# Pairing a minibinder with a polyketide cyclase

How does a small protein grip a site built from an exposed strand and its neighboring helices? The strand offers backbone hydrogen bonds, but the side chains around it mix greasy, polar and charged groups, and any polar group that gives up its water needs a new partner. That is the problem our target, a polyketide cyclase, poses to a 94-residue minibinder.

Target sequence: MGITAAQVWQFLSDISKWESYYGNCSQITPPPSGPLLQKGDKFSFSTFGFPPLQSEVRELTLPAASSAGRLAWRAWQDGDEDAALDVYHAWLVEDLDYGSVRILTQESQIGKPAAQLATAKPNLMLNGHQDWLDSLVKFTKESTKQA

Starting binder: MSEEERERIKRELAEILKRYRRRYKGADEEERRRLLEELQEELTERFGDRADARDFHEIGEEVDLEAEPEPGSLSFAAAGKYWSVLGFFAIVPR

Computed backbone of the complex, before any changes:
């Protein structure tokens, strides 16, 4: 038996769980409403040693039997041309007809820092986000076996 | 961008990702890292000045959602002058 979208969602939407499975995540400041993300929540966290970015949840739809769950946030850093950054990070989690689960995550970044990071070899952001997805799946599998 | 150019980019992206998924599936960890760098170079060269970040983000999600739901994963990156997009999917079998 595999995993479900709801099982993945409980570890994706609870920011207090991120450090338990995603090693590139740190310095989490959860929303005042608590660690379970809700639309409009403001939070911050760091990845890859960068300073924490201010973030705001822009899309949140719970996964259901007939529809995908969706979580997306904007993250940003104000500044001059060399520092300004505008990030949109989106997740989709969906049960498929045959008992499998589809997980998509995609991040767009606008700003000179984003373009500069993309030219680096290795691409730290690419490898790190692959690790986020892989670790979320692994953690979900391990956690549901213990139930 | 025009609807015609958007559809061309979407079709081209889908074909490129399909090609790399085949190679990625059979590769060990070191080859996978090399393949992802090769893919990024190809996408950046092909699309870096034909789309902006938000358009490419939307197109990337559409391509992944419309692909055959075969178990596996792949990640990709593309960059323009002042932007980047990273995309990742996984289909976890029952």
């Amino acid at each position: 038996m595999g995993i479900t979208a709801a099982q993945v969602w409980q570890f994706l939407s609870d920011i207090s769980k991120w450090e338990s499975y995603y090693g590139n995540c740190s310095q989490i400041t959860p929303p005042p409403s608590g660690p379970l993300l809700q639309k409009g929540d403001k939070f911050s966290f760091s990845t890859f040693g960068f300073p924490p970015l201010q973030s705001e949840v822009r899309e949140l739809t719970l996964p259901a039997a007939s529809s995908a769950g969706r979580l997306a946030w904007r993250a940003w850093q104000d500044g001059d041309e060399d520092a300004a950054l505008d990030v949109y990070h989106a997740w989709l989690v969906e049960d498929l007809d045959y008992g499998s689960v589809r997980i998509l995550t995609q991040e767009s970044q606008i700003g000179k820092p984003a373009a500069q990071l993309a030219t680096a070899k290795p691409n730290l952001m690419l490898n790190g986000h692959q690790d986020w997805l892989d670790s979320l799946v692994k953690f979900t599998k391990e956690s549901t076996k213990q139930a | 961008m025009s609807e015609e150019e958007r559809e061309r980019i979407k079709r081209e992206l889908a074909e490129i990702l399909k090609r790399y998924r085949r190679r990625y599936k059979g590769a060990d960890e070191e080859e996978r890292r090399r393949l992802l760098e090769e893919l990024q170079e190809e996408l950046t060269e092909r699309f870096g000045d034909r789309a902006d970040a938000r358009d490419f983000h939307e197109i990337g999600e559409e391509v992944d959602l419309e692909a055959e739901p075969e178990p596996g994963s792949l990640s990709f990156a593309a960059a323009g002058k002042y932007w980047s997009v990273l995309g990742f999917f996984a289909i976890v079998p029952r």

Every structure and outcome here is a computed prediction, untested by experiment.

The binder's second strand pairs with the target strand running from Val101 to Gln109, while its second and third helices touch the surface nearby. We compare each variant with the working design, meaning the best so far, and carry substitutions forward only when they improve on it.

## 1. Tyrosine 82 to asparagine

The binder's loop residue Tyr82 makes a backbone hydrogen bond with target Gly111 and rests against Lys112. Would skipping the asparagine variant mean missing a better binder?

Result: No, predicted binding is about the same, and Tyr82 stays. Asn82 keeps the backbone bond and settles against Gly111, suggesting that the ring is dispensable.

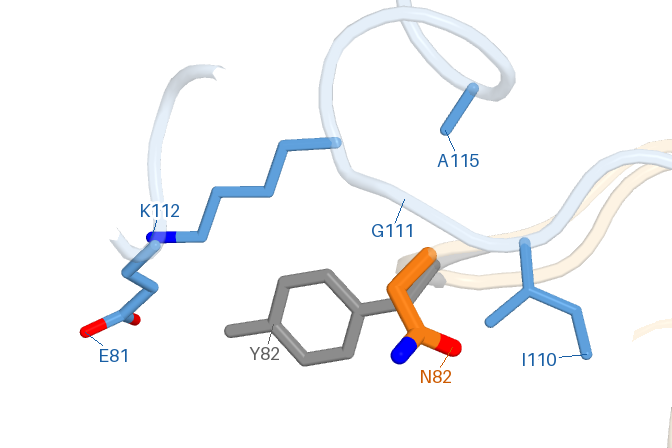
Tyrosine 82 (gray) to asparagine (orange), with target residues including Gly111 and Lys112 in blue. Each close-up shows one of several predicted models, with close polar atoms joined by dashes; a bond that most other predictions lack is treated as absent in the text.

## 2. Glutamate 58 to serine, serine 73 to arginine

Glu58, in the binder's third helix, grazes target Gln106, and loop residue Ser73 grazes target Gln130. Say we make both substitutions: gain, loss or no real change?

Result: A predicted loss. Ser58 has no lasting contact, while Arg73 forms a salt bridge with target Asp134. Binder Leu86 also parts from target Leu126. The new bridge evidently cannot carry the pair, though either substitution could be responsible.

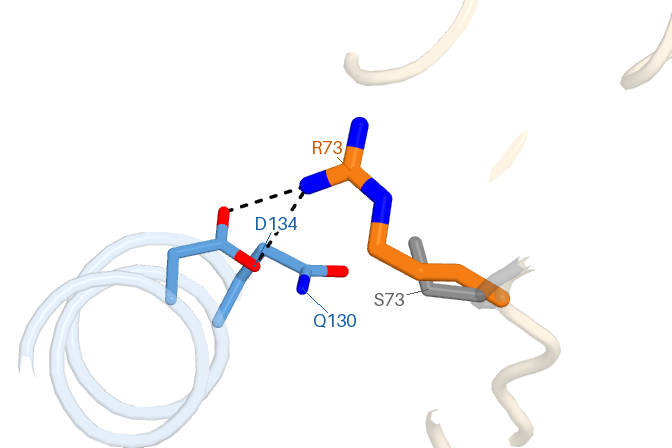
Serine 73 to arginine, beside target Gln130 and Asp134.

## 3. Serine 84 to threonine, glycine 87 to tyrosine

On the binder's second strand, Ser84 pairs its backbone with target Gln109, and Gly87 brushes target Thr105 and Gln106. Is this double substitution neutral?

Result: No, it is predicted to be highly detrimental. Thr84 adds contacts with target Ala114 and Ala118, and Tyr87 meets Gln106, but binder His57 stops packing against target Glu107 and Ser108. A ring in glycine's place may crowd the interface, although the pair cannot isolate that effect.

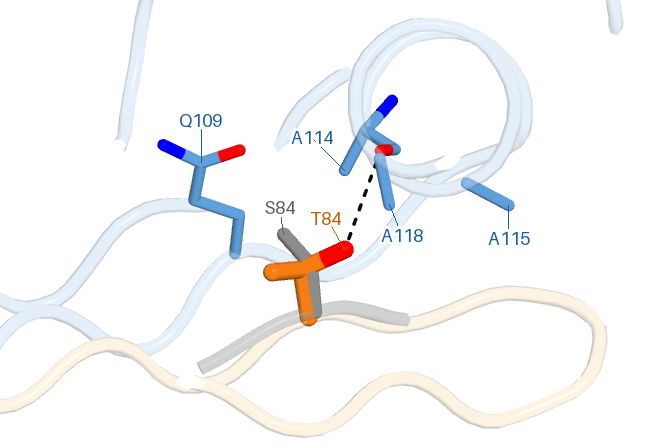
Serine 84 to threonine, near target Gln109, Ala114 and Ala118.

## 4. Glutamate 41 to glutamine, serine 75 to aspartate

Glu41, in the binder's second helix, forms a salt bridge with target Lys121, and loop residue Ser75 hydrogen-bonds to target Gln130. Tighter or looser after both substitutions?

Result: Much looser, the prediction says. Neither new residue holds a steady contact. Glutamine lacks the charge that complements lysine, and aspartate cannot donate a hydrogen bond as serine's hydroxyl does, so both may contribute.

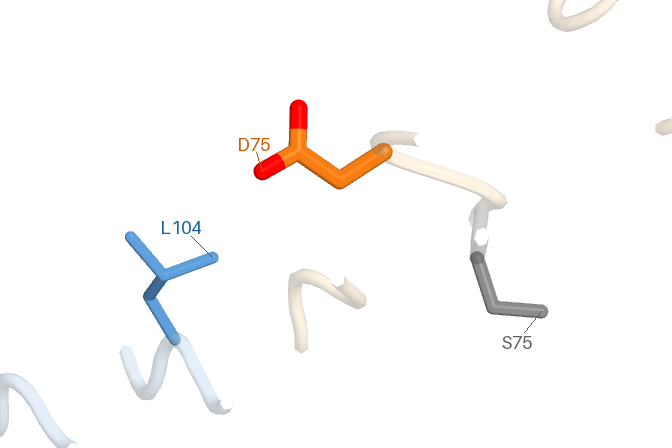
Serine 75 to aspartate near target Leu104, with the old binder overlaid on the new pose.

## 5. Serine 84 to glutamine

The binder's Ser84 holds target Gln109 through the backbone alone. Does putting glutamine here sacrifice binding strength?

Result: No, predicted strength improves, and this becomes the working design. Gln84 keeps the backbone pairing, adds hydrogen bonds to target Gln109 and Asn123, and lies against Ala114 and Ala118. Its length probably lets it cover the small helical alanines while delivering an amide to polar partners.

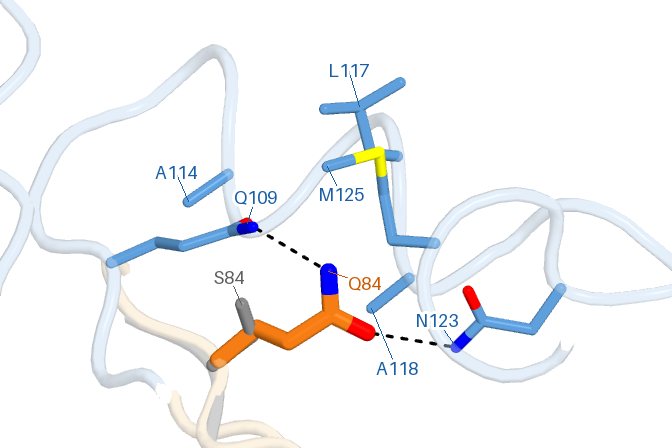
Serine 84 to glutamine, among target Gln109, Ala114, Ala118 and Asn123.

## 6. Glutamine 84 to alanine

The binder's Gln84 now links target Gln109, Asn123, Ala114 and Ala118. Where does the alanine variant belong: stronger binder, weaker binder or no change?

Result: A far weaker predicted binder, so Gln84 stays. Ala84 keeps no steady contact, even through its backbone, and binder Ala77 leaves target Leu126. The glutamine side chain may help hold this end of the strand in place.

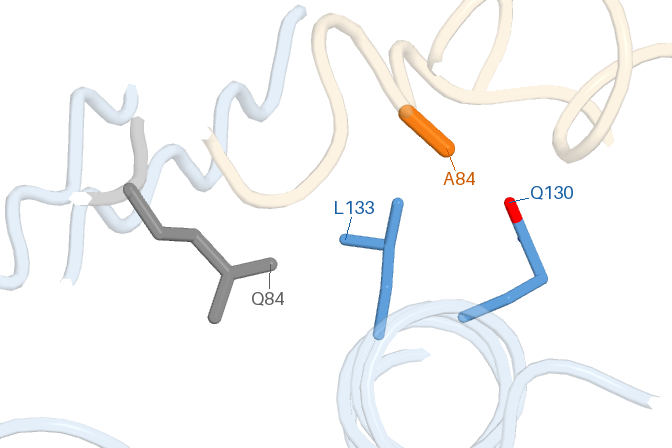
Glutamine 84 to alanine near target Gln130 and Leu133, with the old binder overlaid on the new pose.

## 7. Phenylalanine 56 to threonine

Phe56, in the binder's third helix, scarcely reaches target Gln106. If we leave the threonine variant off the panel, do we miss a better binder?

Result: No, predicted binding declines. Thr56 has no persistent target contact, and the contacts do not explain the decline. Perhaps phenylalanine supports the binder's own fold, since threonine is smaller and less suited to a helix.

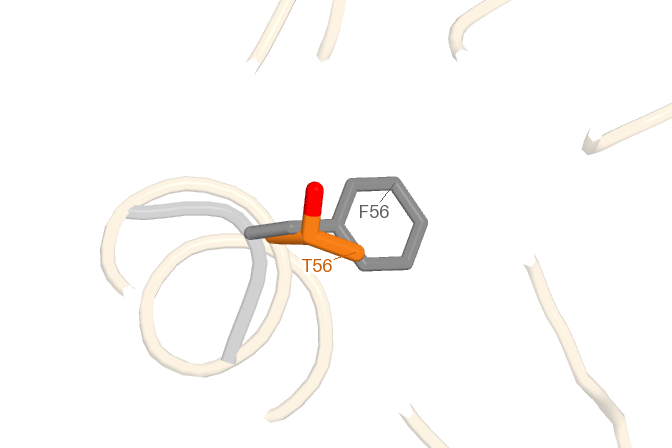
Phenylalanine 56 to threonine, with no target residue close enough to draw.

## 8. Glycine 60 to phenylalanine, valine 92 to tryptophan

Gly60, in the binder's third helix, skims target Gln106. On the binder's strand, Val92 pairs with target Val101 and nestles against Ile3 and Val137. Suppose we enlarge both: gain, loss or little change?

Result: A computed loss. Phe60 presses on Gln106, but Trp92 gives up valine's packing and backbone bond, only brushing target Ser100 and Val101. Tryptophan may be too large for this spot, though Phe60 could share the blame.

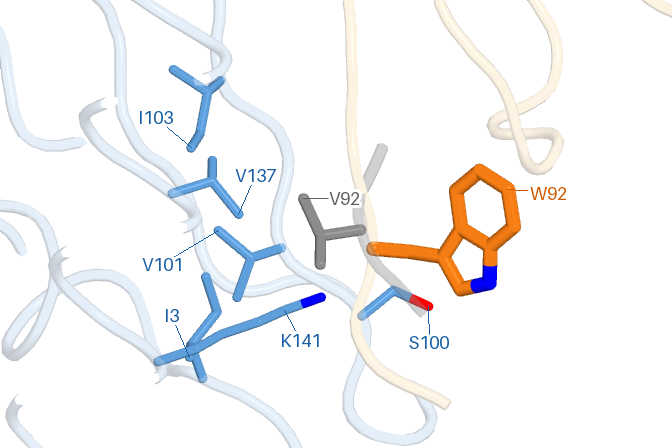
Valine 92 to tryptophan, near target Ile3, Ser100, Val101 and Val137.

## 9. Valine 85 to tyrosine, phenylalanine 88 to asparagine

On the binder's second strand, Val85 touches target Gln106 and Ser108. Phe88 pairs its backbone with target Thr105 and leans on that residue and Gln130. Is replacing both a neutral change?

Result: No, it is predicted to be beneficial, and both substitutions join Gln84 in the working design. Tyr85 hydrogen-bonds to Gln106. Asn88 keeps the strand pairing and hydrogen-bonds to target Gln130 and the backbone of Leu126. Elsewhere, binder Asp64 gains a salt bridge with target Arg102. Polar groups plausibly suit these glutamines, but neither substitution can claim the credit alone.

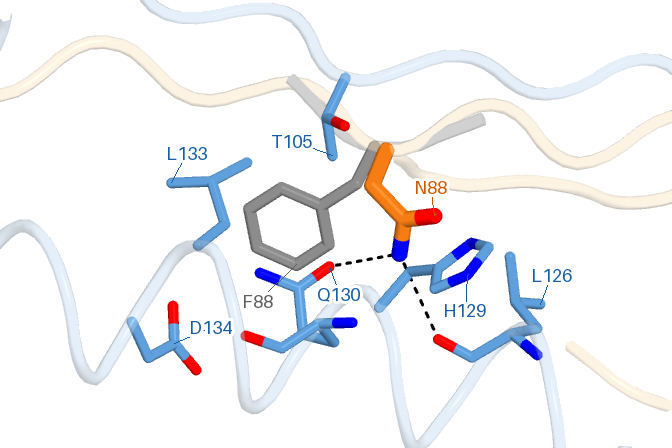
Phenylalanine 88 to asparagine, among target Thr105, Leu126, His129 and Gln130.

## 10. Alanine 53 to glutamine

Ala53, in the binder's third helix, now sits against target Ser108. Is binding tighter or looser with glutamine?

Result: Far looser in the model. Gln53 still touches Ser108, while binder Glu61 loses its hydrogen bond to target Gln106. That hardly explains so large a drop, but a longer side chain may keep the helix from seating closely.

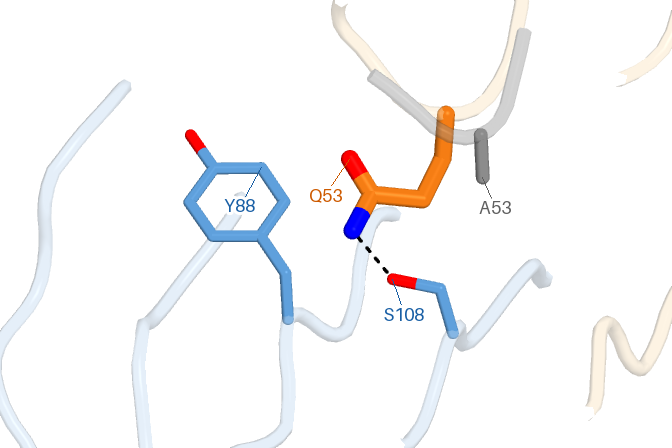
Alanine 53 to glutamine near target Tyr88 and Ser108, with the old binder overlaid on the new pose.

## 11. Leucine 65 to glutamate

Farther along that binder helix, Leu65 lies against target Arg102. Does glutamate here cost binding strength?

Result: Yes, a great deal of predicted strength. The variant cannot be placed reliably on the target, so its contacts are unknown. Although arginine could offer a salt bridge, target Leu104 and Glu94 are also close, and a negative charge may suit neither.

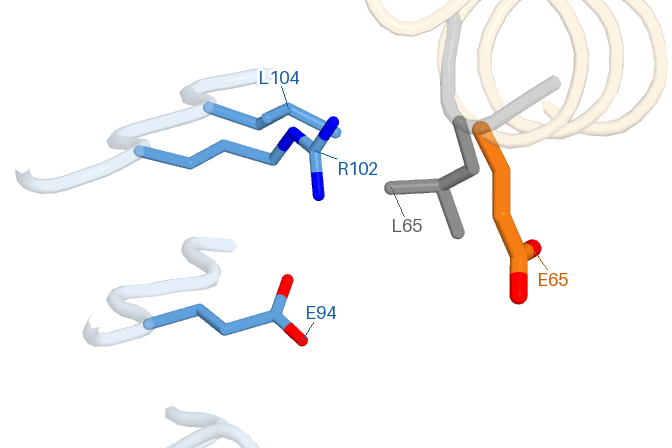
Leucine 65 to glutamate near target Glu94, Arg102 and Leu104, with the variant overlaid on the earlier pose.

## 12. Asparagine 88 to glutamine

The binder's Asn88 pairs with target Thr105, touches His129, and hydrogen-bonds to Leu126 and Gln130. How would you sort the glutamine variant: stronger, weaker or unchanged?

Result: Essentially unchanged in predicted binding, so Asn88 stays. Gln88 retains the backbone pairing and rests against Thr105, His129 and Gln130 without asparagine's side-chain hydrogen bonds. Those particular bonds therefore seem replaceable.

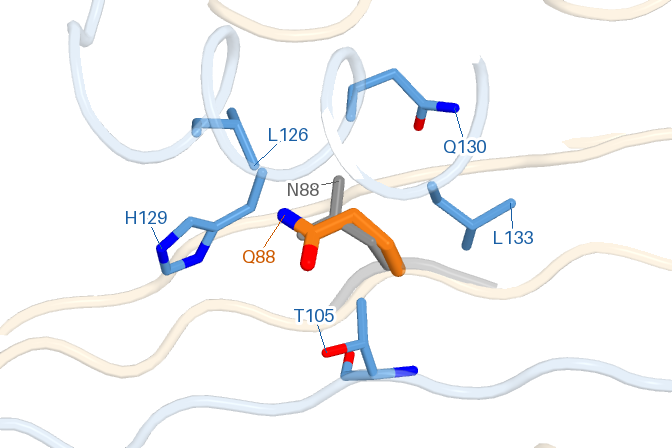
Asparagine 88 to glutamine, among target Thr105, Leu126, His129 and Gln130.

## 13. Glutamate 37 to lysine, phenylalanine 76 to leucine

Glu37, in the binder's second helix, lightly touches target Lys121 and Pro122. Phe76, in its first strand, just reaches target Leu126. Would discarding this variant cost us a better binder?

Result: No, predicted binding falls sharply, and no dependable bound arrangement emerges. Lys37 might repel Lys121, or losing the ring might unsettle the binder's fold. The pair cannot distinguish these possibilities.

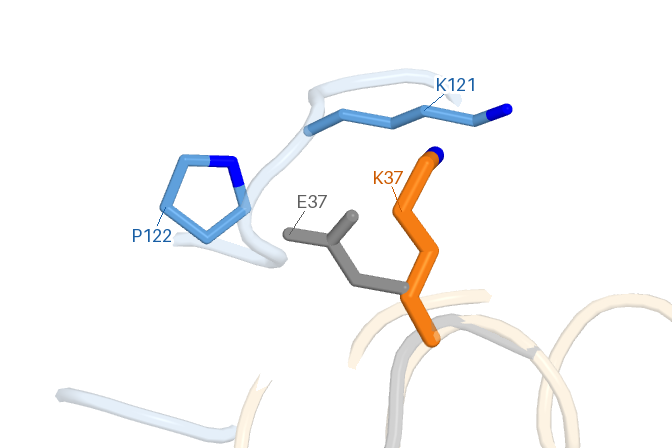
Glutamate 37 to lysine near target Lys121 and Pro122, with the variant overlaid on the earlier pose.

## 14. Glutamate 41 to tyrosine, histidine 57 to asparagine

The binder's Glu41 bridges to target Lys121, while His57, in the third helix, rests on target Tyr88 and Gln106. Say we build in both substitutions: gain, loss or no real change?

Result: A large predicted loss, with the binder's placement left uncertain. Tyrosine removes a complementary charge and asparagine removes a ring, so either helix, or both, may lose its footing.

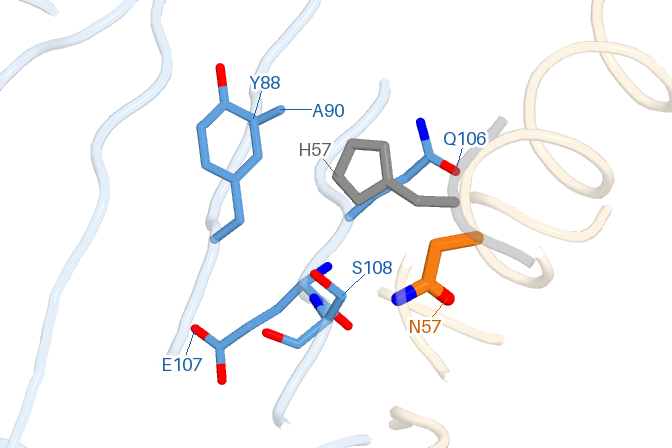
Histidine 57 to asparagine near target Tyr88, Gln106 and Ser108, with the variant overlaid on the earlier pose.

## 15. Tyrosine 82 to asparagine

The binder's Tyr82 still bonds to target Gly111 and leans on Lys112, but the adjoining strand now carries three substitutions. Is asparagine neutral in this setting?

Result: Yes, about neutral by prediction, and Tyr82 remains. Asn82 keeps the Gly111 bond and adds one to the backbone of Lys112. Again, the side chain's identity seems to matter little.

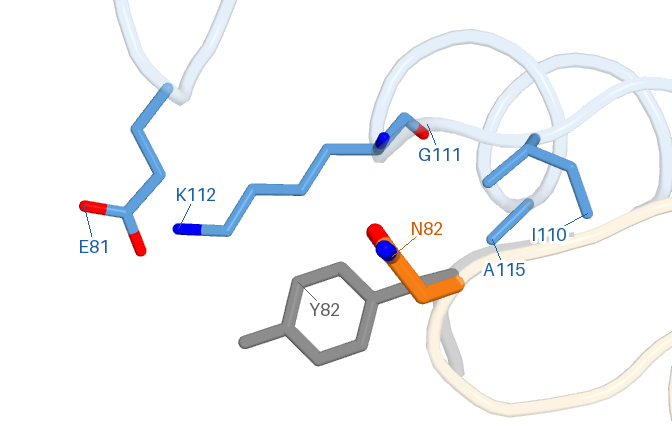
Tyrosine 82 to asparagine, beside target Ile110, Gly111 and Lys112.

## 16. Leucine 65 to valine, proline 93 to aspartate

The binder's Leu65 contacts target Arg102, and Pro93, in its tail, grazes target Gly2 and Ser100. Tighter or looser with both replaced?

Result: Neither, really, in the prediction, so the working design stands. Val65 still meets Arg102, and Asp93 stays at the fringe. Set beside the glutamate variant, this suggests that nonpolar character matters more than exact size at position 65.

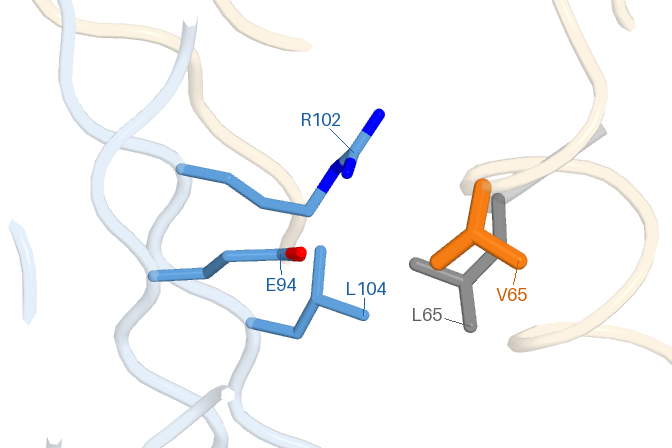
Leucine 65 to valine, near target Glu94, Arg102 and Leu104.

## 17. Glutamate 41 to phenylalanine, alanine 53 to lysine

The binder's Glu41 pairs its charge with target Lys121, and Ala53 abuts target Ser108. Do these substitutions sacrifice strength?

Result: Yes, modelled strength drops steeply, and there is no trustworthy pose to inspect. Both a lost salt bridge and crowding at position 53 would fit the earlier variants, though Glu41 is never changed alone.

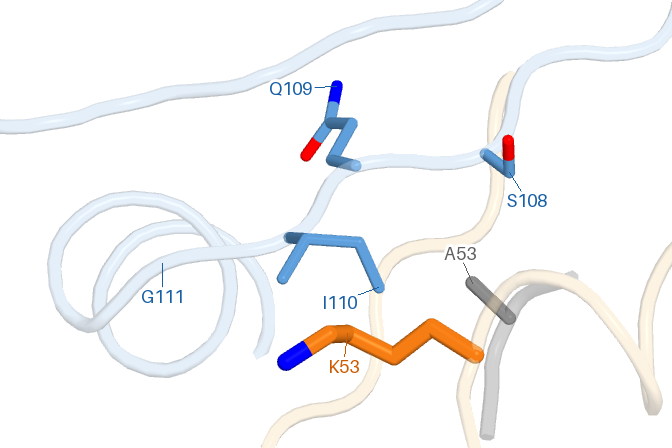
Alanine 53 to lysine near target Ser108 and Ile110, with the variant overlaid on the earlier pose.

## 18. Arginine 54 to alanine, leucine 86 to phenylalanine

Arg54, in the binder's third helix, skims target Ser108 and Ile110. On the binder's strand, Leu86 pairs with target Glu107 and fits against Met125 and Leu126. Which bin does this variant fall into: stronger, weaker or no change?

Result: A much weaker predicted binder. Ala54 touches target Tyr88, and Phe86 keeps leucine's contacts while adding packing against target Glu107 and His129. However, binder Glu61 and Asp64 lose their bonds to target Gln106 and Arg102. The ring may shift the interface, or the arginine may matter more than its contacts suggest.

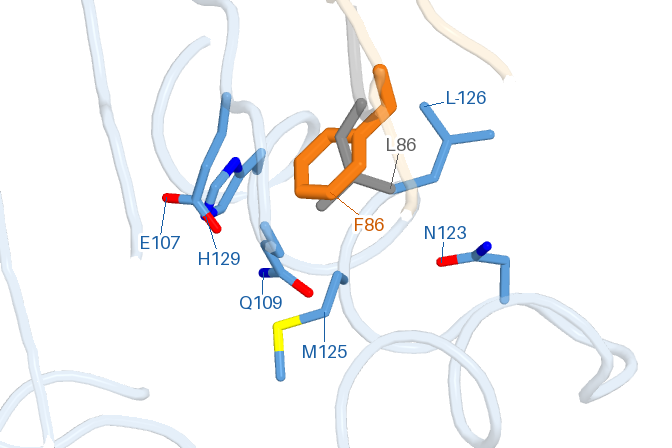
Leucine 86 to phenylalanine, among target Glu107, Met125, Leu126 and His129.

## What does this target want?

The best design overall is variant 9, combining serine 84 to glutamine, valine 85 to tyrosine and phenylalanine 88 to asparagine. It is predicted to bind far better than the start, and its interface is modelled with confidence.

Final binder: MSEEERERIKRELAEILKRYRRRYKGADEEERRRLLEELQEELTERFGDRADARDFHEIGEEVDLEAEPEPGSLSFAAAGKYWQYLGNFAIVPR

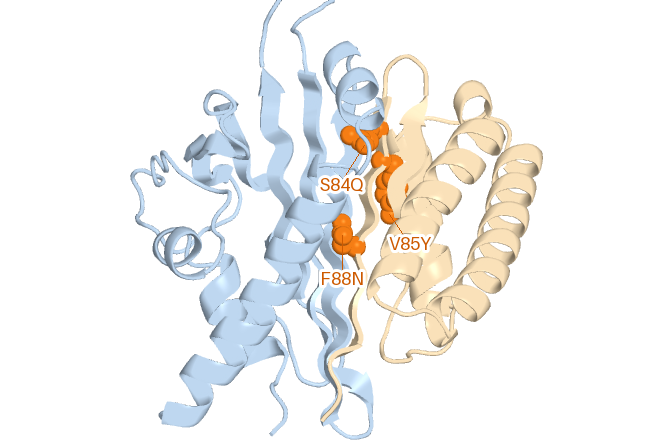
The final complex, with the target pale blue, the binder pale orange and side chains that differ from the start as orange spheres.

The predictions favor a binder strand that pairs with the target's backbone through positions 84, 86, 88, 90 and 92. The clearest side-chain preference is glutamine at 84, reaching target Gln109 and Asn123. Tyrosine at 85 and an amide at 88 are favored in combination, with asparagine and glutamine about equal at 88. Moderately sized nonpolar residues appear to suit 86 and 92, where aromatic replacements fare worse, though only paired substitutions test this.

On the binder's helices, the predictions favor a small residue at 53, phenylalanine at 56 and a nonpolar side chain at 65. Paired variants also support keeping His57 and the acidic residues facing target Lys121, while loop position 82 accepts tyrosine or asparagine. The changes to avoid are bulk at 53, negative charge at 65, and any substitution that buys a new contact by disturbing the fit around it.